The surface covered by this nanobody has two parts: a helical stretch rich in leucine and alanine, and a more polar patch of loops and strands with exposed backbone and acidic side chains. It belongs to a cyanovirin-N domain-containing protein from Scleroderma citrinum Foug A. Every structure and outcome here is predicted, and none rests on a binding measurement.

Target sequence: MHLFSTSVSLILAALSTLAANLAFTGGCQYTSLSGSVLYATCQRTDGSNVSTSIDLNQCVANTNGNLFCSQNGNYSATCSGCGLSANAGYLVCTCNDYNQAGQSASIELDQCLTNSDGNLTC

Starting nanobody: QVQLQESGGGLVQPGGSLRLSCIASGRTSSLNNMGWFRQVPGKERTFVSGIRLSSGRTYYVNSVKGRFTISRDRAKNTVYLQMNSLKPEDTAVYYCAALNLALAELYWGQGTQVTVSS

Predicted complex (target, then binder):
Amino acid sequence: MHLFSTSVSLILAALSTLAANLAFTGGCQYTSLSGSVLYATCQRTDGSNVSTSIDLNQCVANTNGNLFCSQNGNYSATCSGCGLSANAGYLVCTCNDYNQAGQSASIELDQCLTNSDGNLTC
Amino acid sequence: QVQLQESGGGLVQPGGSLRLSCIASGRTSSLNNMGWFRQVPGKERTFVSGIRLSSGRTYYVNSVKGRFTISRDRAKNTVYLQMNSLKPEDTAVYYCAALNLALAELYWGQGTQVTVSS
């Protein structure tokens, strides 16, 4: 399922300098989700932009059908149907609660992730 | 389509303050970022400050950090730029901008003049 990430990456590469400045200055723009791996373009401290990724299992957990920021939370073991919101700001999934019933869940990615010199970290 | 309308520019003495406003209308739900650019006649438009609409995370160029603050009112689809400790080199036309990343579209307002002089 690589079509999402390829299309978004091409659009980001075609942005004007002004659009890129608005999109990336000092931070990251999230572009696609493949499985649990989040792809993004981030600005390094020297002002250059770099494509990067992070496995959100390192950063997000499901507790009782709700998503939280948590080191090595392994959310994808109990969540399915995951994707990015239309503005790419949220991870959106169906996650099992304690009764194994699926609940709609989302989390704002900026709450969990930090740009460390062009690399996503949590 | 997205329409942007700026207000709040004017003439101010060095050390003074102004607050710029930008109201967005139209298809605003798919916008990723909004922000401010400025342009001095004969020079390129340059980035000043931005805000990610999903999280409220803010960004600034170094020359305005500590003096300018970008903020938003989600209910009014409005972004603000509070400009404090203004210097003559801040004199420019300030443009509001909004980005729809999926369509690679950057929308602009008409601009508002800020003049800092004694």
């Amino acid at each position: 399922m690589h079509l999402f990430s390829t299309s978004v990456s091409l659009i980001l590469a075609a942005l004007s300098t002004l659009a890129a400045n608005l999109a990336f200055t000092g931070g990251c723009q999230y572009t696609s989700l493949s499985g649990s791996v989040l792809y993004a373009t981030c600005q390094r401290t020297d002002g250059s932009n770099v494509s990067t990724s992070i496995d959100l299992n390192q950063c997000v957990a499901n507790t009782n059908g709700n998503l939280f920021c948590s080191q090595n939370g392994n959310y994808s073991a109990t969540c399915s149907g995951c994707g990015l919101s239309a503005n790419a700001g949220y991870l959106v999934c169906t996650c099992n609660d304690y009764n194994q019933a699926g609940q709609s869940a989302s989390i704002e990615l900026d709450q969990c992730l930090t740009n460390s010199d062009g690399n996503l970290t949590c | 389509q997205v329409q942007l309308q700026e207000s709040g520019g004017g003439l101010v003495q060095p050390g003074g303050s102004l607050r710029l406003s930008c109201i967005a209308s139209g298809r605003t739900s798919s916008l990723n970022n909004m922000g401010w650019f400025r342009q001095v006649p004969g020079k390129e438009r340059t980035f000043v400050s931005g805000i990610r609409l999903s999280s409220g995370r803010t960004y600034y160029v170094n020359s305005v950090k500590g003096r300018f603050t970008i903020s938003r009112d989600r209910a009014k689809n409005t972004v603000y730029l509070q400009m404090n400790s203004l210097k003559p080199e801040d004199t420019a036309v300030y443009y509001c901008a909004a980005l729809n990343l999926a369509l690679a579209e950057l929308y602009w307002g008409q601009g508002t003049q800020v003049t800092v002089s004694s």

Numbering is sequential along each chain and follows no antibody scheme. Initially, the binder's framework residues Phe37, Phe47 and Trp108 join Leu99 and Leu106 of CDR3 in covering the helical surface around target Leu18 and Leu22. In CDR2, Arg52, Ser55 and Arg57 gather around target Asp110. All mutations are in the binder, and the starting design is the first running best.

## Mutant 1: positions 35, 55 and 106

With glutamine in place of Gly35, leucine in place of Ser55 and phenylalanine in place of Leu106, the mutant underperforms the running best in silico. Ser55 has a hydrogen bond to target Asp110 that a leucine side chain cannot make, while the other mutations add bulk near target Leu18, Ala19 and Leu22. No reliable pose emerges, and any of the three could be responsible.

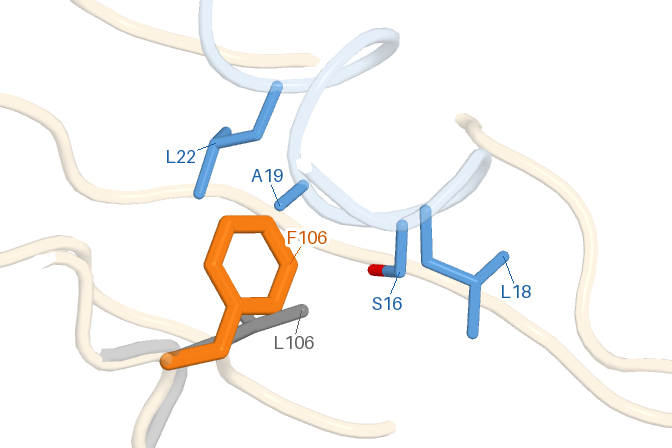
Phenylalanine in place of Leu106, overlaid on the earlier pose near target Leu18, Ala19 and Leu22, with the old side chain gray, the new one orange and target residues blue. Here and below, any dashes link polar atoms that lie close in one sampled model; the text goes by what most predictions agree on, which may be fewer bonds.

## Mutant 2: positions 31 and 99

Valine in place of Leu31 and asparagine in place of Leu99 leave computed performance about level. Position 31 makes no lasting contact either way. Leu99 lies against target Leu22 and Ala23, whereas Asn99, in a different pose, hydrogen-bonds to target Asn21 and touches Phe24. The new contacts may offset the old, and neither mutation is kept.

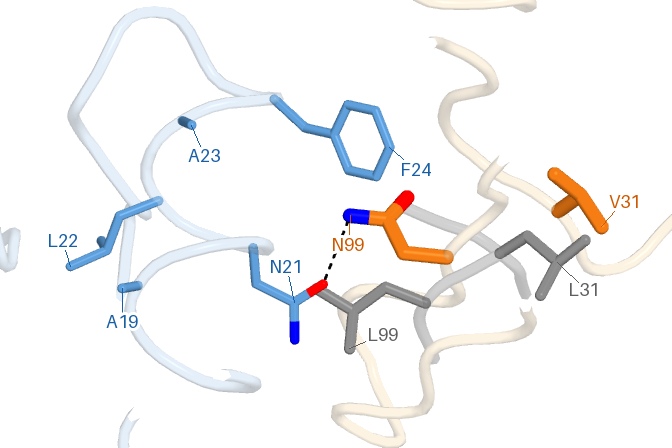
Asparagine in place of Leu99 and valine in place of Leu31, with target Asn21 through Phe24.

## Mutant 3: positions 34, 59 and 106

Arginine in place of Met34, glutamine in place of Tyr59 and serine in place of Leu106 together underperform in silico. The binder's placement becomes uncertain. Serine probably covers target Leu18 and Ala19 less well than leucine, and the ring over target Thr25 to Gly27 is gone. Position 34 also usually faces the nanobody core, where a charge is costly.

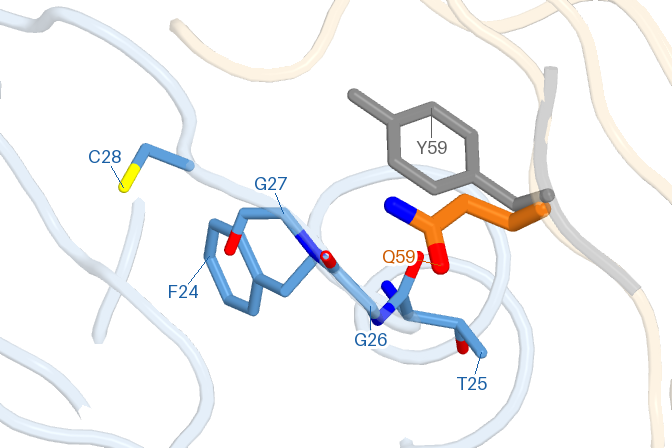
Glutamine in place of Tyr59, overlaid on the earlier pose beside target Thr25, Gly26 and Gly27.

## Mutant 4: positions 54 and 104

This mutant carries phenylalanine in place of Ser54 and leucine in place of Ala104, and the running best outperforms it in silico. Ser54 only grazes the target around Tyr90 and Glu108, as Ala104 does at target Ile11 and Leu15. Larger side chains might crowd these margins, but there is no dependable pose to confirm it.

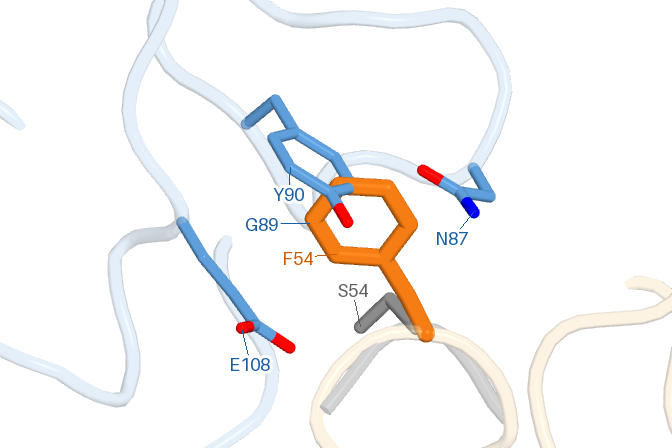
Phenylalanine in place of Ser54, overlaid on the earlier pose near target Asn87, Tyr90 and Glu108.

## Mutant 5: positions 31, 55 and 106

Given histidine in place of Leu31, asparagine in place of Ser55 and glutamate in place of Leu106, the binder underperforms in silico. Its new contacts are unresolved. A plausible cost is the charge introduced where leucine meets target Leu18 and Ala19, although the hydrogen bond from position 55 to target Asp110 may also suffer.

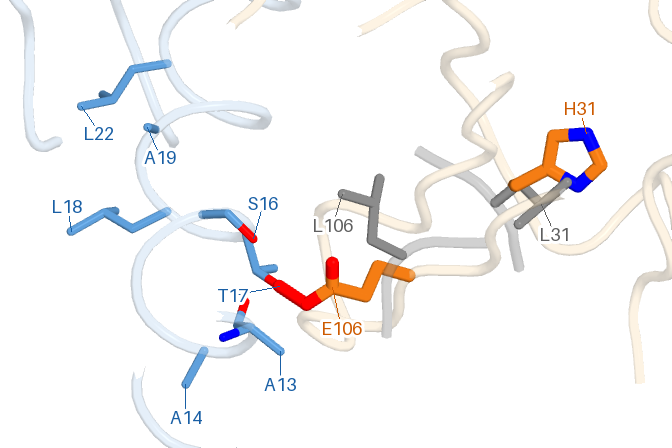
Glutamate in place of Leu106 and histidine in place of Leu31, with target Leu18, Ala19 and Leu22.

## Mutant 6: position 35

Leucine in place of Gly35, on its own, underperforms in silico. The glycine lies just within reach of target Leu22, and the mutant finds no convincing pose. The absence of a side chain here probably leaves room for that target leucine.

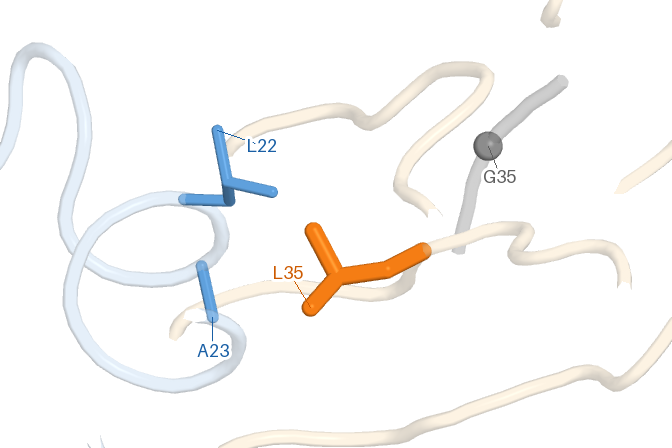
Leucine in place of Gly35, near target Leu22 and Ala23.

## Mutant 7: positions 31 and 50

Pairing tyrosine in place of Leu31 with asparagine in place of Gly50 gives a mutant that underperforms in silico. Leu31 has no stable partner, but Gly50, like Gly35, brushes target Leu22. Crowding there is a reasonable guess, though the pose is uncertain and the two effects cannot be separated.

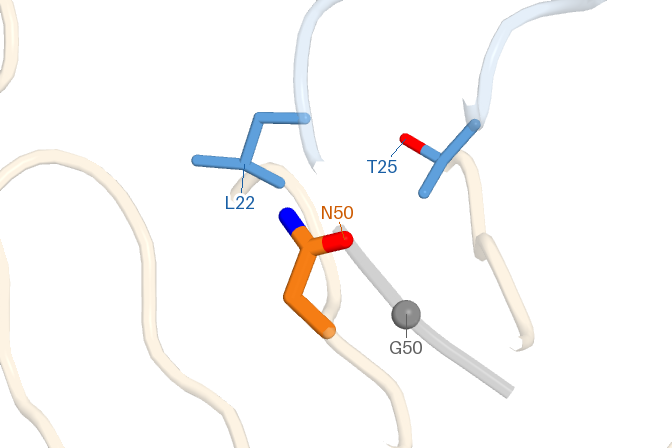
Asparagine in place of Gly50, near target Leu22 and Thr25.

## Mutant 8: positions 31, 32 and 50

Phenylalanine in place of Leu31, tyrosine in place of Asn32 and glutamine in place of Gly50 underperform as a set in silico. No trustworthy complex results. Glutamine may intrude on the space for target Leu22, and tyrosine may be too large where Asn32 skims target Asn87.

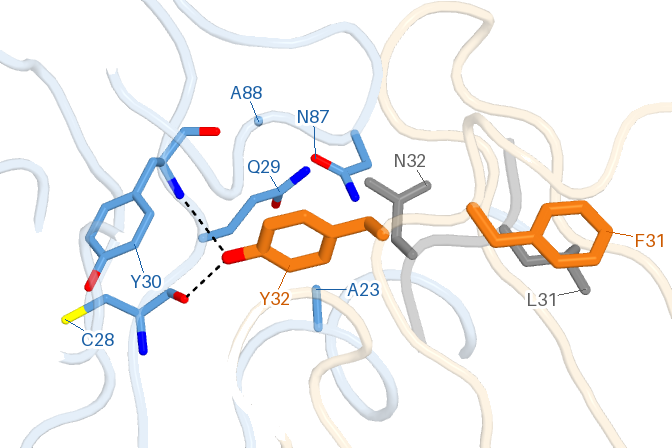
Tyrosine in place of Asn32 and phenylalanine in place of Leu31, with target Gln29, Tyr30 and Asn87.

## Mutant 9: position 54

Taken alone, phenylalanine in place of Ser54 roughly matches the running best in silico, and it is not kept. The serine has only marginal contacts to lose, and those of the ring cannot be assigned with confidence. The comparison suggests that the deficit of mutant 4 comes from Leu104 or from the combination.

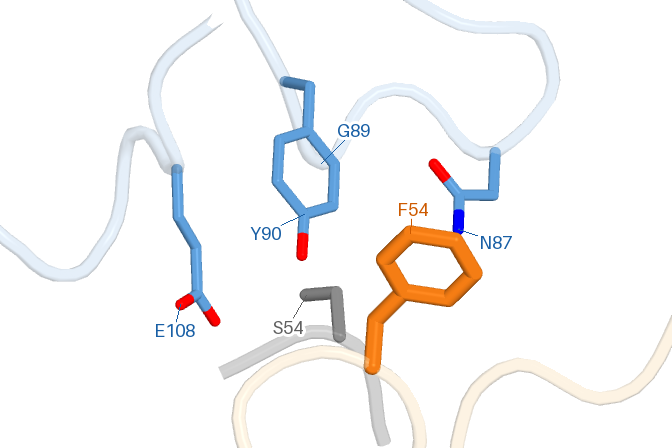
Phenylalanine in place of Ser54, with target Asn87, Gly89, Tyr90 and Glu108.

## Mutant 10: position 33

With glutamine in place of Asn33, the design underperforms in silico. Asn33 rests on target Leu22 and hydrogen-bonds to its backbone, while the mutant has no well-defined pose. Glutamine offers the same amide one carbon farther out, so reach seems to matter here.

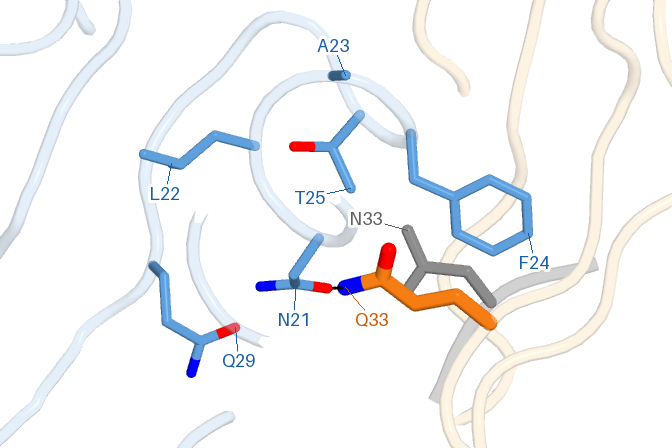
Glutamine in place of Asn33, near target Leu22, Ala23 and Thr25.

## Mutant 11: position 57

Glycine in place of Arg57 makes little difference in silico. The arginine's hydrogen bonds to the backbone of target Asp110 and Leu113 disappear, the pose shifts, and binder Arg52 loses its bond to the backbone of target Cys28. In possible compensation, binder Tyr59 leaves target Gly26 to touch Leu22 and bond to its backbone. The running best retains Arg57.

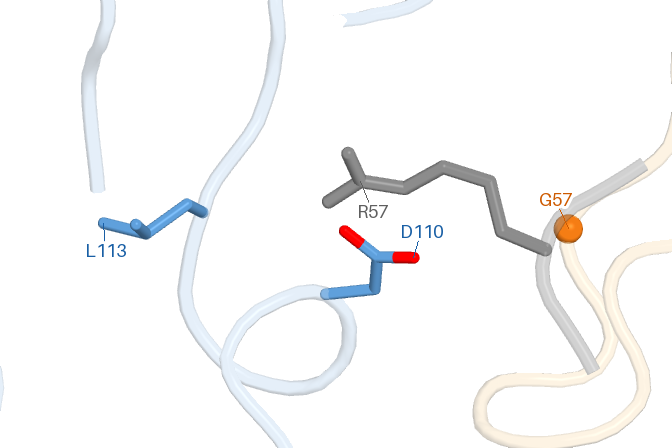
Glycine in place of Arg57, with target Asp110 and Leu113.

## Mutant 12: positions 59 and 104

Phenylalanine in place of Tyr59 and valine in place of Ala104 outperform the running best in silico, and both are carried forward. Phe59 covers target Thr25 to Gly27 as tyrosine does, so the hydroxyl appears dispensable. Val104 turns a glancing contact with target Ile11 into hydrophobic packing. Binder Leu101 also moves from target Leu12 to Ile11, and binder Arg45 reaches target Leu18. Closer coverage of the helix may explain the gain, but neither mutation is tested alone.

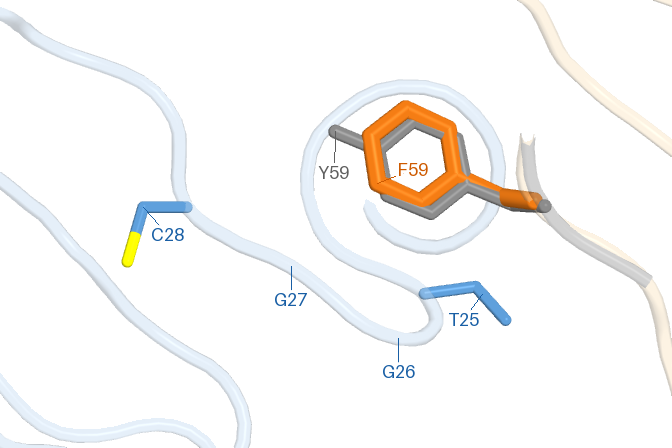
Phenylalanine in place of Tyr59, beside target Thr25 through Cys28.

## Mutant 13: positions 30, 59 and 97

Combining methionine in place of Ser30, serine in place of Phe59 and valine in place of Ala97, this mutant outperforms in silico and becomes the running best. Ser59 trades the ring's broad contact for a hydrogen bond and packing at target Thr25. Val97 settles against target Leu22, which alanine scarcely reaches, while Met30 makes less contact with target Ala86 than serine does.

Elsewhere, binder Asn33 adds hydrogen bonds to the backbone of target Ala23 and Thr25, and binder Ser54 adds one to target Glu108. The binder's Arg45, Phe47 and Leu101 let go of target Leu18, Thr25 and Leu15, respectively. The new polar bonds and closer fit at Leu22 plausibly outweigh these losses, with the credit belonging to the set.

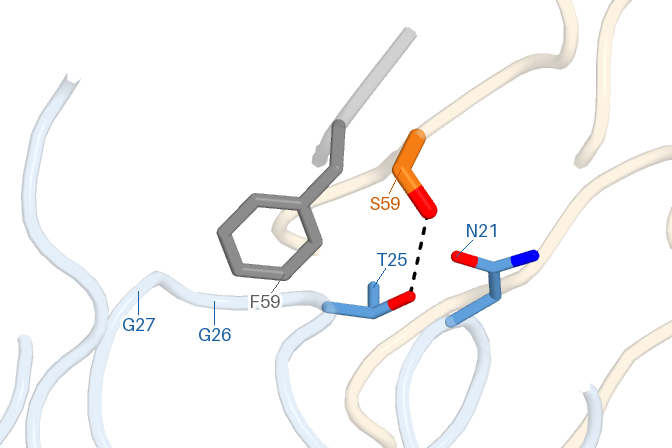
Serine in place of Phe59, near target Asn21, Thr25, Gly26 and Gly27.

## Mutant 14: positions 35 and 99

Phenylalanine in place of Gly35 and glutamine in place of Leu99 underperform by a wide margin in silico. The complex cannot be modelled reliably. The ring probably competes with target Leu22 for space, consistent with mutant 6, and glutamine makes a nonpolar contact with target Ala23 less likely.

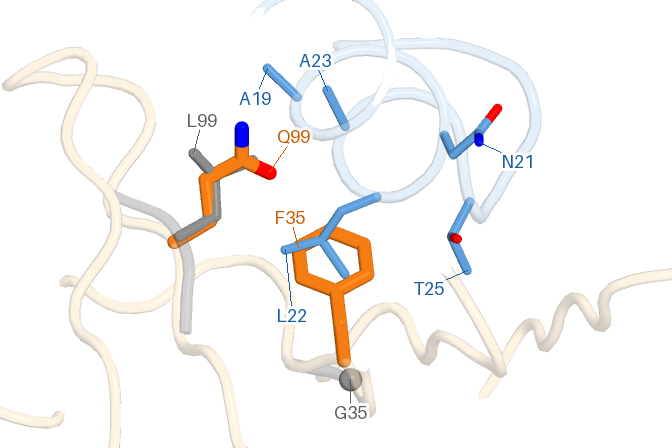
Glutamine in place of Leu99 and phenylalanine in place of Gly35, overlaid on the earlier pose near target Leu22 and Ala23.

## Mutant 15: position 97

A binder with isoleucine in place of Val97 greatly underperforms in silico. Valine already touches target Leu22, and with one more carbon no credible pose is found. Both residues are hydrophobic and branched, which points to a tight limit on size.

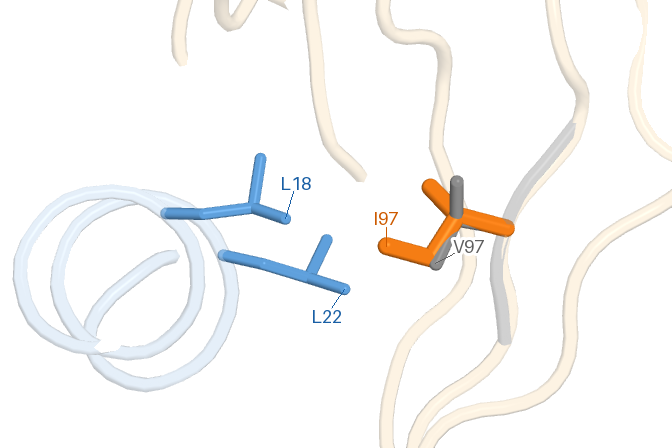
Isoleucine in place of Val97, overlaid on the earlier pose near target Leu18 and Leu22.

## Mutant 16: positions 30 and 33

Serine in place of Met30, together with alanine in place of Asn33, underperforms severely in silico. The pose is uncertain, but alanine cannot supply the side-chain hydrogen bonds of Asn33 to the backbone of target Leu22, Ala23 and Thr25. This is the likelier cause, since position 30 is peripheral and merely returns to its starting residue.

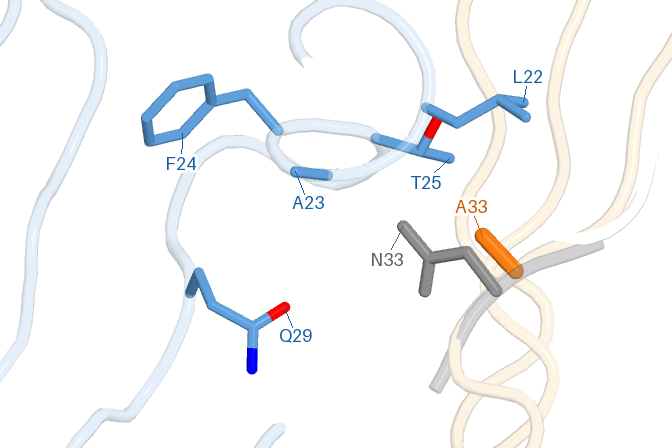
Alanine in place of Asn33, with target Leu22, Ala23 and Thr25.

## Mutant 17: position 101

With serine in place of Leu101, the mutant outperforms by a wide margin in silico and becomes the running best. The leucine lies against the polar target residue Gln29. Serine instead hydrogen-bonds to the backbone of target Ala86 and touches Asn87, while binder Asn32 exchanges a backbone hydrogen bond at that asparagine for packing. A small hydroxyl side chain appears to suit this polar loop much better than a bulky hydrocarbon.

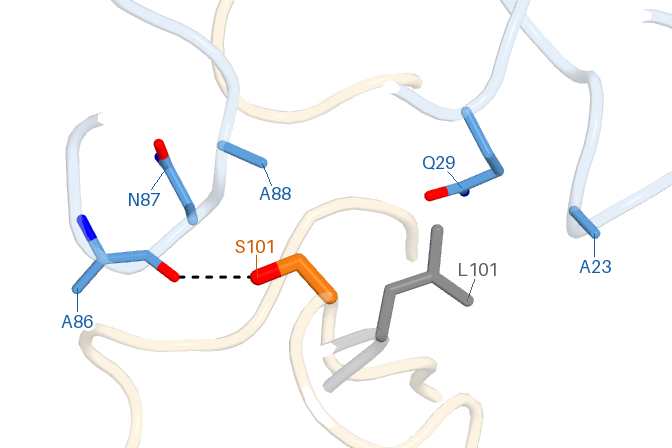
Serine in place of Leu101, near target Gln29, Ala86 and Asn87.

## Mutant 18: positions 31, 32 and 103

Threonine in place of Leu31, serine in place of Asn32 and phenylalanine in place of Leu103 greatly underperform in silico. Ser32 preserves the hydrogen bond to target Gln29 but loses the packing against Asn87, which position 31 still only brushes. Phe103 gives up a faint contact with target Ile11. These modest changes do not readily explain so large a drop.

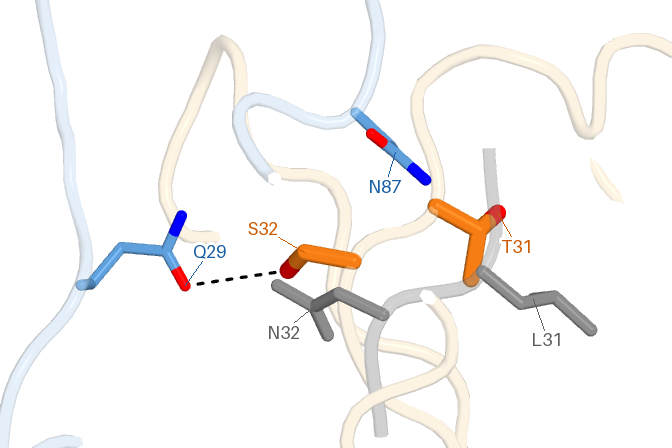
Serine in place of Asn32 and threonine in place of Leu31, with target Gln29 and Asn87.

## What the target wants from a binder

The best design overall is mutant 17, which far outperforms the start in silico. It differs from the start by Met30, Ser59, Val97, Ser101 and Val104.

Final nanobody: QVQLQESGGGLVQPGGSLRLSCIASGRTSMLNNMGWFRQVPGKERTFVSGIRLSSGRTSYVNSVKGRFTISRDRAKNTVYLQMNSLKPEDTAVYYCVALNSALVELYWGQGTQVTVSS

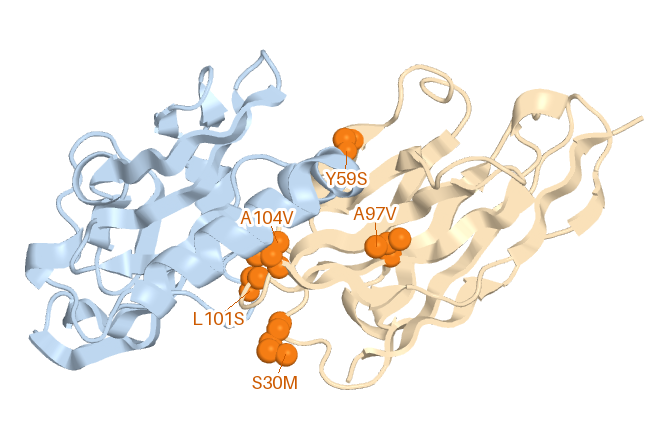
The whole final complex, with the target pale blue, the binder pale orange and side chains that differ from the start as orange spheres.

The predictions favor a closely fitted hydrophobic surface over the target's helix. Binder Phe37, Phe47 and Val97 surround target Leu22, binder Phe37 and Trp108 cover target Leu18, and binder Leu99 and Leu106 meet target Ala23, Leu15 and Ala19.

Along the loops and strands, they favor mostly short hydrogen-bonding side chains: Asn33 for the target backbone at Leu22, Ala23 and Thr25, Ser59 for target Thr25, Ser101 for the backbone of target Ala86, Asn32 for target Gln29 and Ser54 for target Glu108. Target Asp110 takes a salt bridge from binder Arg52 and hydrogen bonds from Ser55 and Arg57, although Arg57 appears dispensable in the starting design.

The predictions disfavor added bulk around target Leu22, most clearly leucine at binder position 35, isoleucine at 97 and glutamine at 33. They also argue against replacing binder Gly50, Ser55 or Leu106, though that evidence comes only from combined mutations.